Substitutions at the interface between an antibody Fv and an ArsR family regulator

The surface covered by the antibody was rich in charged side chains and had two adjoining parts: a pair of strands with their connecting turn, held mainly by the heavy chain, and an acidic loop with its flanking helices, held mainly by the light chain. It belonged to an ArsR family transcriptional regulator from a Phycisphaerae bacterium. All structures and binding effects described here were inferred by computation, not observed experimentally.

The target sequence was: MTTKARAKPSLPDEVFSKIAPVLRVLGHPDRLRIVDLLLREDVTVADVAERLDLAPNAVSQHLSGMAAHSIVRRHRDGRRVYYRVVHPVAKSLLQCMYRNAPRGRRR

The starting Fv, numbered sequentially along each chain, was: VH: QVQLQQPGAELVKPGASVKLSCKASGYTFTDYFMNWVKQRPGQGLEWIGNVVPEDGDTNYNEKFKNKATLTVDTSSSTAYMQLSSLTSDDSAFYYCVRRNDGNLDYWGQGTLVTVSA VL: EIVMTQAAPSVPVTPGESVSISCRSSKSLRHGKGKYSLNWFLQRPGQSPQLLIYRASNRASGVPDRFSGSGSETAFTLRTSRVEAEDVGVYYCMQSLQKPLTFGSGTKLELK

In silico complex, binder last:
Amino acid sequence: MTTKARAKPSLPDEVFSKIAPVLRVLGHPDRLRIVDLLLREDVTVADVAERLDLAPNAVSQHLSGMAAHSIVRRHRDGRRVYYRVVHPVAKSLLQCMYRNAPRGRRR
Amino acid sequence: QVQLQQPGAELVKPGASVKLSCKASGYTFTDYFMNWVKQRPGQGLEWIGNVVPEDGDTNYNEKFKNKATLTVDTSSSTAYMQLSSLTSDDSAFYYCVRRNDGNLDYWGQGTLVTVSA
Amino acid sequence: EIVMTQAAPSVPVTPGESVSISCRSSKSLRHGKGKYSLNWFLQRPGQSPQLLIYRASNRASGVPDRFSGSGSETAFTLRTSRVEAEDVGVYYCMQSLQKPLTFGSGTKLELK
Repeated sequence: MTTKARAKPSLPDEVFSKIAPVLRVLGHPDRLRIVDLLLREDVTVADVAERLDLAPNAVSQHLSGMAAHSIVRRHRDGRRVYYRVVHPVAKSLLQCMYRNAPRGRRR
Repeated sequence: QVQLQQPGAELVKPGASVKLSCKASGYTFTDYFMNWVKQRPGQGLEWIGNVVPEDGDTNYNEKFKNKATLTVDTSSSTAYMQLSSLTSDDSAFYYCVRRNDGNLDYWGQGTLVTVSA
Repeated sequence: EIVMTQAAPSVPVTPGESVSISCRSSKSLRHGKGKYSLNWFLQRPGQSPQLLIYRASNRASGVPDRFSGSGSETAFTLRTSRVEAEDVGVYYCMQSLQKPLTFGSGTKLELK
């Protein structure tokens, strides 16, 4: 508890410099769709591509770009490779989008 | 050859915590997700969550997010689940289950946790 | 979360008889063309569950070929022909499409 507990202090400059690249990387509709799917399901690159109607190499490139910013991480599960969303800001962003989506848009 | 060894029983008091172990053998521990499943005696199955042994990353069923904590010790090939603030509702069998390519293919024998005053 | 429904809580059978167990999901379990994230388990008395069928129709290693799975989208069936005494137990379906993983309430197969 600090003398500023009742006021909303500014975020440190470090937060802005760390998070802005993450938001920039996520600023693509297909990347947001991939992240949304990965948060709900454990699927392979091929499954993502088929599920979202994207070319497999496009999915791989999106995942590589997001992995480079620690948004997703590659894990083995037996003989298959899966990606999982690991960045807290990406998880929170998708939750915010879901909460604020237009009413009646549920699948 | 794959084996997941769990202690058979744990007797604990209400309000306490317990840490359940699951020792894996016969496979490369870090290559497979470890899941935990609850079964109250005579009742159905509930998925608690999983842990990725490679880096300790976890996913929890929201029902268990404030009840269970999943960890691993890769040096001993052992997964752990800590259950906190125990009540009679926590009395159940708890299984560790290996996940292989999305399938829950090998189950431990389960630990019966009994919460009794 | 996806709700899994097994309408029959128990099914009595005579040894050698064929039997089917049904499972429905509140949402399509399709994760790809012809691929459904539906699993079947058998829990024999006093034992932990055993995987029988994965992806709706694939038998797990060591599972007798008298067990088969079928179905699509939201409706799935486990079939066992020529029921044996070792087939007694509770059969659970489970969806592995979305977190949290969810199980049906179980269908008990009883010899009669």

The first mutant combined light-chain G to T at position 32 with light-chain K to R at position 99, and was predicted to improve binding. Where glycine had only grazed target E50, threonine lay against D47, E50 and R51. Arginine kept the lysine's backbone hydrogen bond with target R40 and salt bridge with D42, and added hydrogen bonds to the backbone of L38 and L39, as its donor-rich tip allows. Either substitution could have been responsible, and both passed into the current lead.

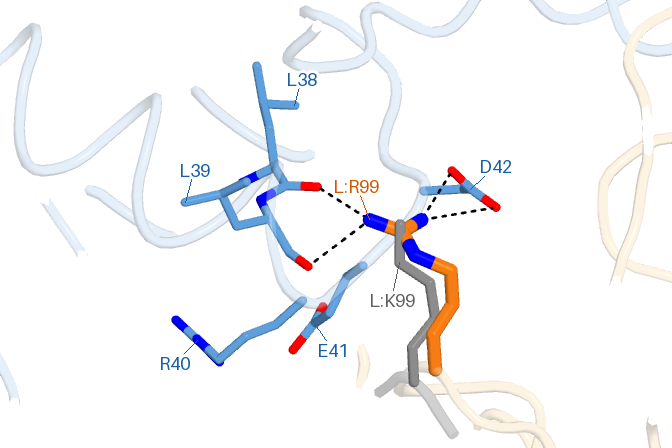
Light-chain K to R at position 99 is shown near target L38 through D42, with the old side chain gray, the new one orange and target residues blue. Throughout, dashed lines are the polar contacts of just the one model drawn; the text counts only contacts that most of the models share.

Light-chain H to K at position 31 was expected to enhance affinity. Lysine gave up the histidine's hydrogen bond to target D47 but still rested against it, kept the backbone bond to R51, and reached the backbone of D42. A long, positive side chain probably suited this acidic patch, and it was carried forward.

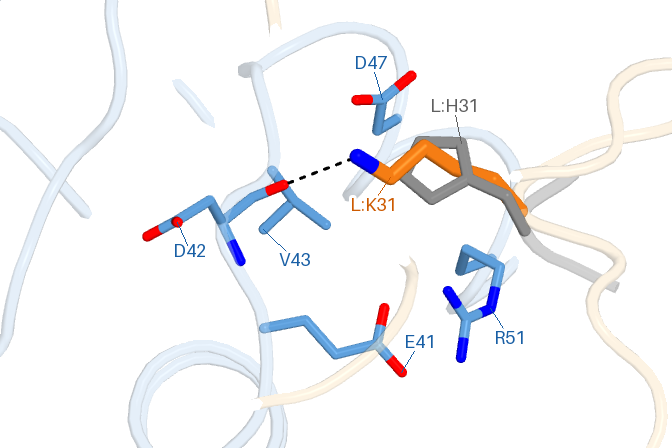
Light-chain H to K at position 31 is shown with target E41, D42, D47 and R51.

Heavy-chain F to Y at position 33 left predicted affinity about the same. The ring stayed against target H75 and D77 while trading Y82 for R84. The added hydroxyl apparently offered little, and phenylalanine was retained.

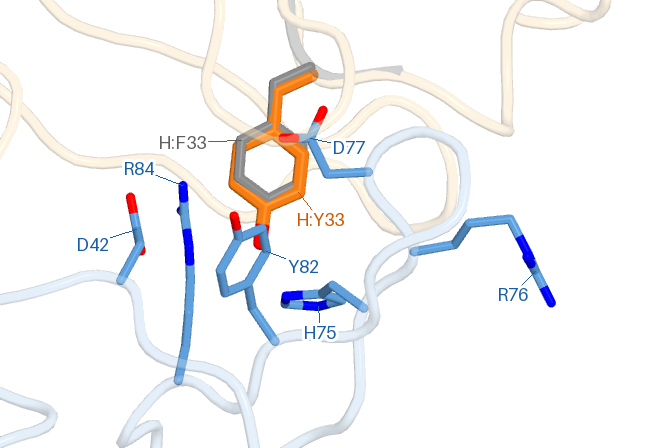
Heavy-chain F to Y at position 33 appears beside target H75, D77, Y82 and R84.

A mutant with R to S at position 99 in both chains ranked lower than the current lead. The heavy-chain serine replaced salt bridges to target D42 and D77 with a hydrogen bond to D77. The light-chain serine, presumably too short for its site, lost the bonds to target L38, L39, R40 and D42. The two effects could not be separated.

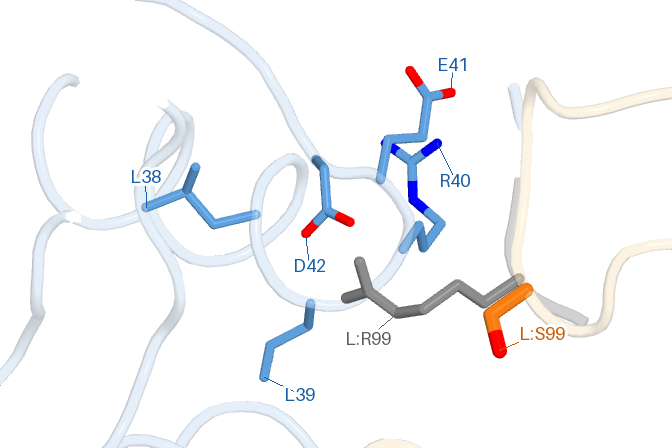
Light-chain R to S at position 99 is drawn with target L38 through D42.

Heavy-chain D to S at position 101, together with light-chain L to P at position 97, was predicted to impair binding. Serine preserved the hydrogen bonds to the target turn around D77 but lost the salt bridge with R79. Proline exchanged contact with target E41 for a backbone bond with D42, and light-chain Q98 also let go of E41. Either set of losses might have explained the decline, and both substitutions were dropped.

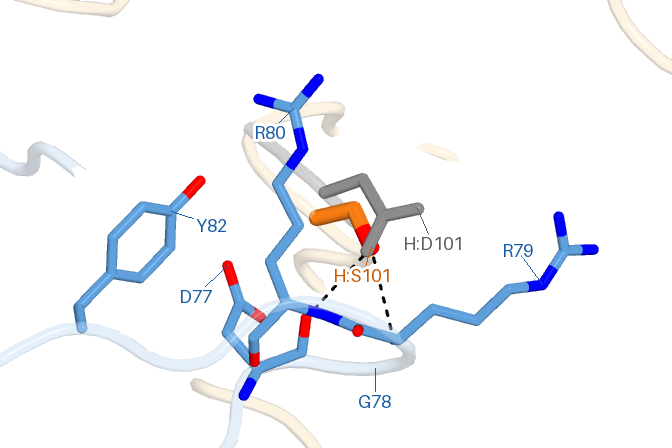
Heavy-chain D to S at position 101 is shown at target D77 through R80.

With heavy-chain R to G at position 99 and N to H at position 100, the ranking was essentially unchanged. Glycine forfeited the salt bridges to target D42 and D77, while the histidine's backbone gained a hydrogen bond to D77. The arginine thus seemed dispensable, or its loss was compensated. Neither substitution was kept.

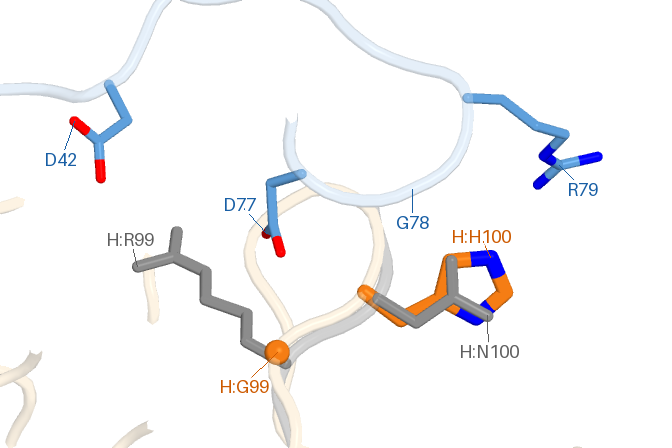
Heavy-chain R to G at position 99 and N to H at position 100 appear with target D42, D77 and G78.

Light-chain K to H at position 31 and K to D at position 35 gave lower predicted affinity. Histidine regained its hydrogen bond to target D47 but no longer reached the D42 backbone, undoing the earlier change. Position 35 had no stable contact before or after, although added negative charge may have been unwelcome near an acidic surface. Both lysines stayed.

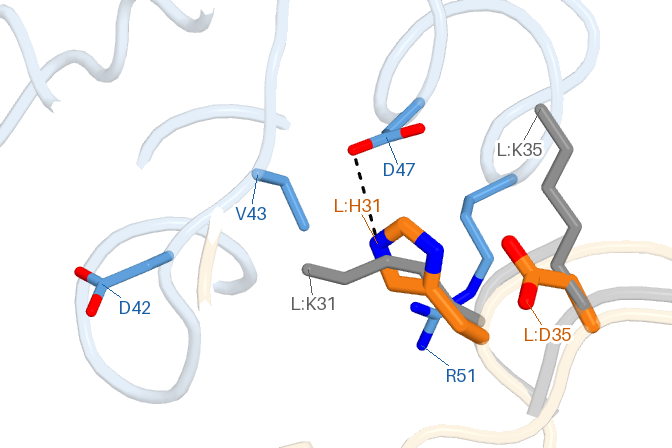
Light-chain K to H at position 31 and K to D at position 35 are shown with target D42, D47 and R51.

Heavy-chain D to N at position 57 and D to F at position 101 were expected to reduce affinity sharply. Asparagine replaced the salt bridge to target R84 with a hydrogen bond. Phenylalanine merely leaned on target R80, losing the aspartate's hydrogen bonds to D77, R79 and R80 and its salt bridge with R79. A nonpolar ring probably fitted this polar turn poorly, and the pair was discarded.

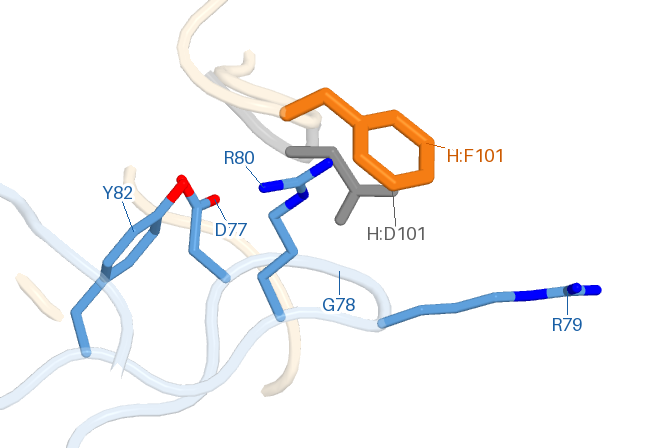
Heavy-chain D to F at position 101 is drawn beside target D77 through R80 and Y82.

The mutant carrying light-chain K to I at position 31 and L to Y at position 97 ranked far below the current lead. Isoleucine still touched target D47 but lost the hydrogen bonds to D42 and R51. Tyrosine contacted and hydrogen-bonded to target R51, whereas leucine had lain against E41. Both withdrew from the acidic loop, which may have outweighed new salt bridges to target D47 and E50 elsewhere.

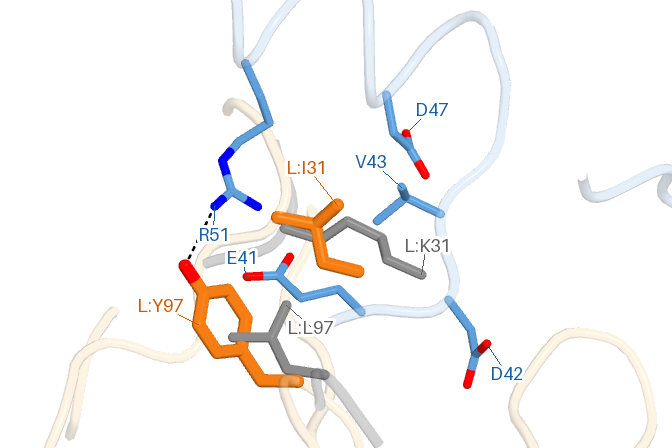
Light-chain K to I at position 31 and L to Y at position 97 appear with target E41, D42, D47 and R51.

Heavy-chain F to M at position 33 with G to I at position 102 made little difference to predicted binding. Methionine kept contact with target H75 but not D77 or Y82. Isoleucine preserved the glycine's backbone bond to target D77 and settled against D42 and Y82, perhaps offsetting that loss. The current lead was unchanged.

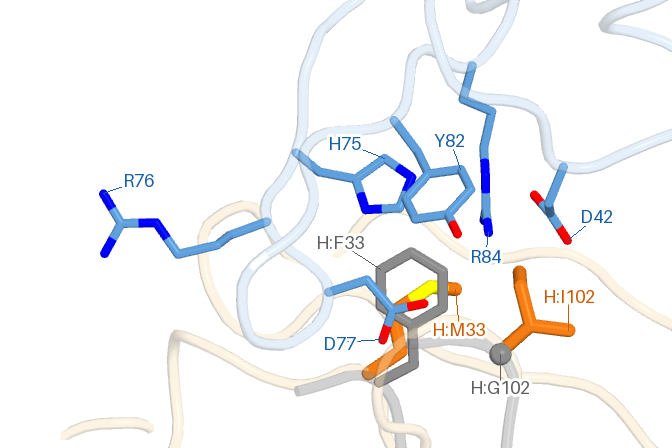
Heavy-chain F to M at position 33 and G to I at position 102 are shown with target D42, H75, D77 and Y82.

After heavy-chain Y to R at position 32 and D to W at position 57, predicted affinity was similar. Arginine only skimmed the turn where tyrosine had rested on target G78. Tryptophan lost the salt bridge to target R84 but stayed against H75 and reached V86, so nonpolar contact possibly stood in for the charge pair. Neither was adopted.

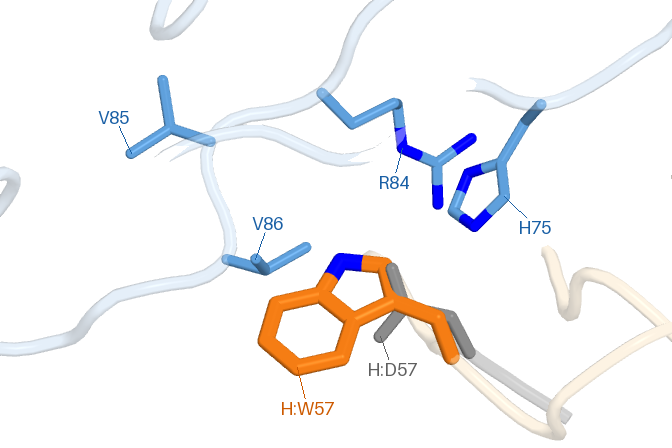
Heavy-chain D to W at position 57 is drawn with target H75, R84 and V86.

Light-chain R to W at position 99 was predicted to impair binding. Tryptophan held the backbone bond with target R40 and lay along E41 and D42, but lost the D42 salt bridge and the bonds to L38 and L39. This single substitution suggested that bulk could not replace charge and hydrogen bonding here, and arginine remained.

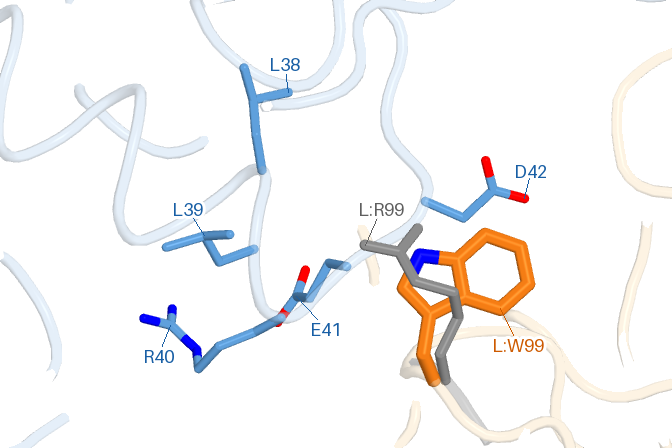
Light-chain R to W at position 99 appears near target L38 through D42.

Heavy-chain Y to H at position 32 and R to T at position 99 were expected to enhance affinity. Histidine made only glancing contact where tyrosine had rested on target G78. Threonine stayed against target D77 without the salt bridges to D42 and D77. Heavy-chain N50 gained a hydrogen bond to target R84, but it had also done so in lower-ranked mutants, so the contacts did not explain the result. This mutant became the current lead.

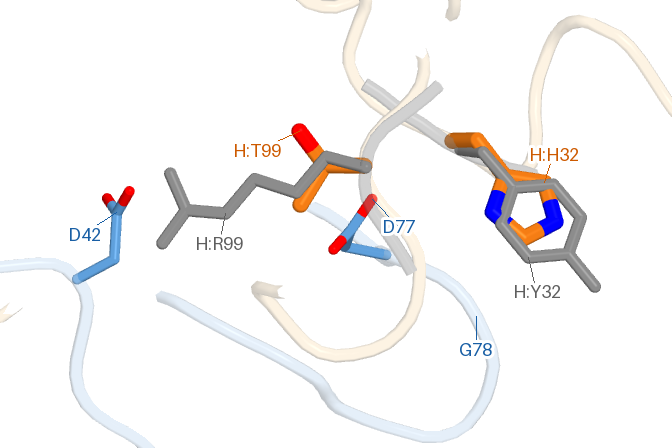
Heavy-chain R to T at position 99 and Y to H at position 32 are shown with target D42, D77 and G78.

Heavy-chain E to K at position 54 with light-chain K to R at position 33 ranked about level with the current lead and did not replace it. The glutamate had only brushed target R74 through R76, and lysine made no lasting contact. Light-chain position 33 bonded to target E50 through its backbone in both cases, which probably made the side chain unimportant.

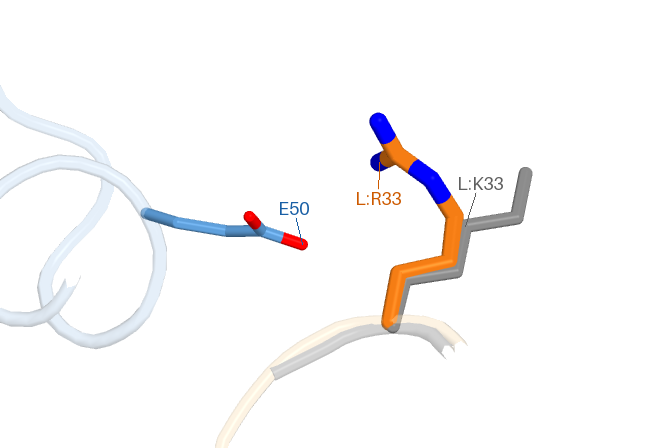
Light-chain K to R at position 33 is drawn beside target E50.

Heavy-chain H to F at position 32 and D to I at position 101 were predicted to impair binding severely. Phenylalanine restored contact with target G78, but isoleucine lost every polar bond to the turn and only rested on R80. The resemblance to phenylalanine at position 101 implicated that site, although neither was tested alone. The mutant was set aside.

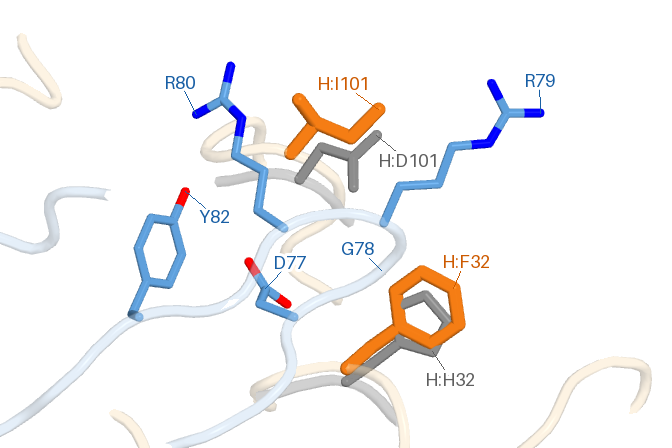
Heavy-chain D to I at position 101 and H to F at position 32 appear with target D77 through R80.

Heavy-chain F to Y at position 33 with D to N at position 57 was predicted to be roughly neutral and was not retained. Tyrosine kept the contacts with target H75, D77 and Y82, and asparagine again hydrogen-bonded to R84 in place of a salt bridge. This tolerance suggested that the earlier sharp decline involving asparagine came mainly from its partner at position 101.

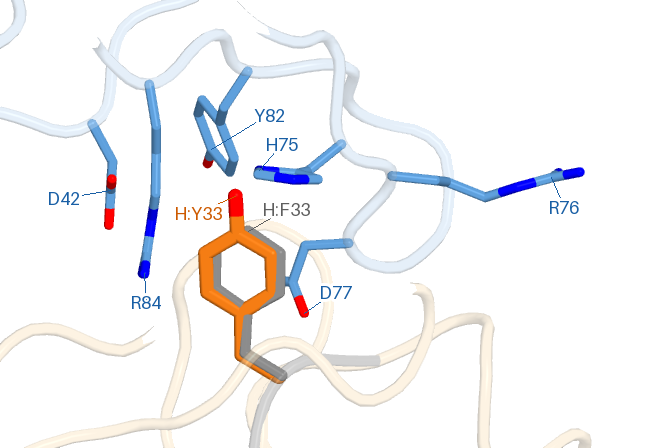
Heavy-chain F to Y at position 33 is shown among target H75, D77, Y82 and R84.

The best design overall carried light-chain K31, T32 and R99 with heavy-chain H32 and T99. It ranked far higher than the starting Fv, and its interface was predicted with confidence.

Its sequence was: VH: QVQLQQPGAELVKPGASVKLSCKASGYTFTDHFMNWVKQRPGQGLEWIGNVVPEDGDTNYNEKFKNKATLTVDTSSSTAYMQLSSLTSDDSAFYYCVRTNDGNLDYWGQGTLVTVSA VL: EIVMTQAAPSVPVTPGESVSISCRSSKSLRKTKGKYSLNWFLQRPGQSPQLLIYRASNRASGVPDRFSGSGSETAFTLRTSRVEAEDVGVYYCMQSLQRPLTFGSGTKLELK

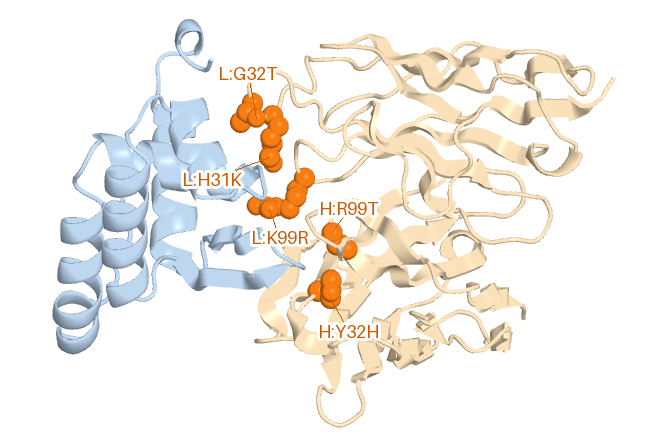
The whole final complex is shown with the target pale blue, the binder pale orange and side chains that differ from the start as orange spheres.

The predictions favored polar anchors on both parts of this surface. At the target turn from D77 to R80, they favored a small, acidic side chain at heavy-chain position 101. At the acidic loop and helices, they favored long, positive side chains, namely light-chain R99 and K31, with T32 alongside. Heavy-chain position 33 accepted either phenylalanine or tyrosine against the strands, position 57 tolerated losing its charge, and position 99 did not require arginine. The substitutions to avoid, judged mostly from paired changes, were bulky nonpolar residues at heavy-chain position 101 and those removing the positive charge at light-chain positions 31 and 99.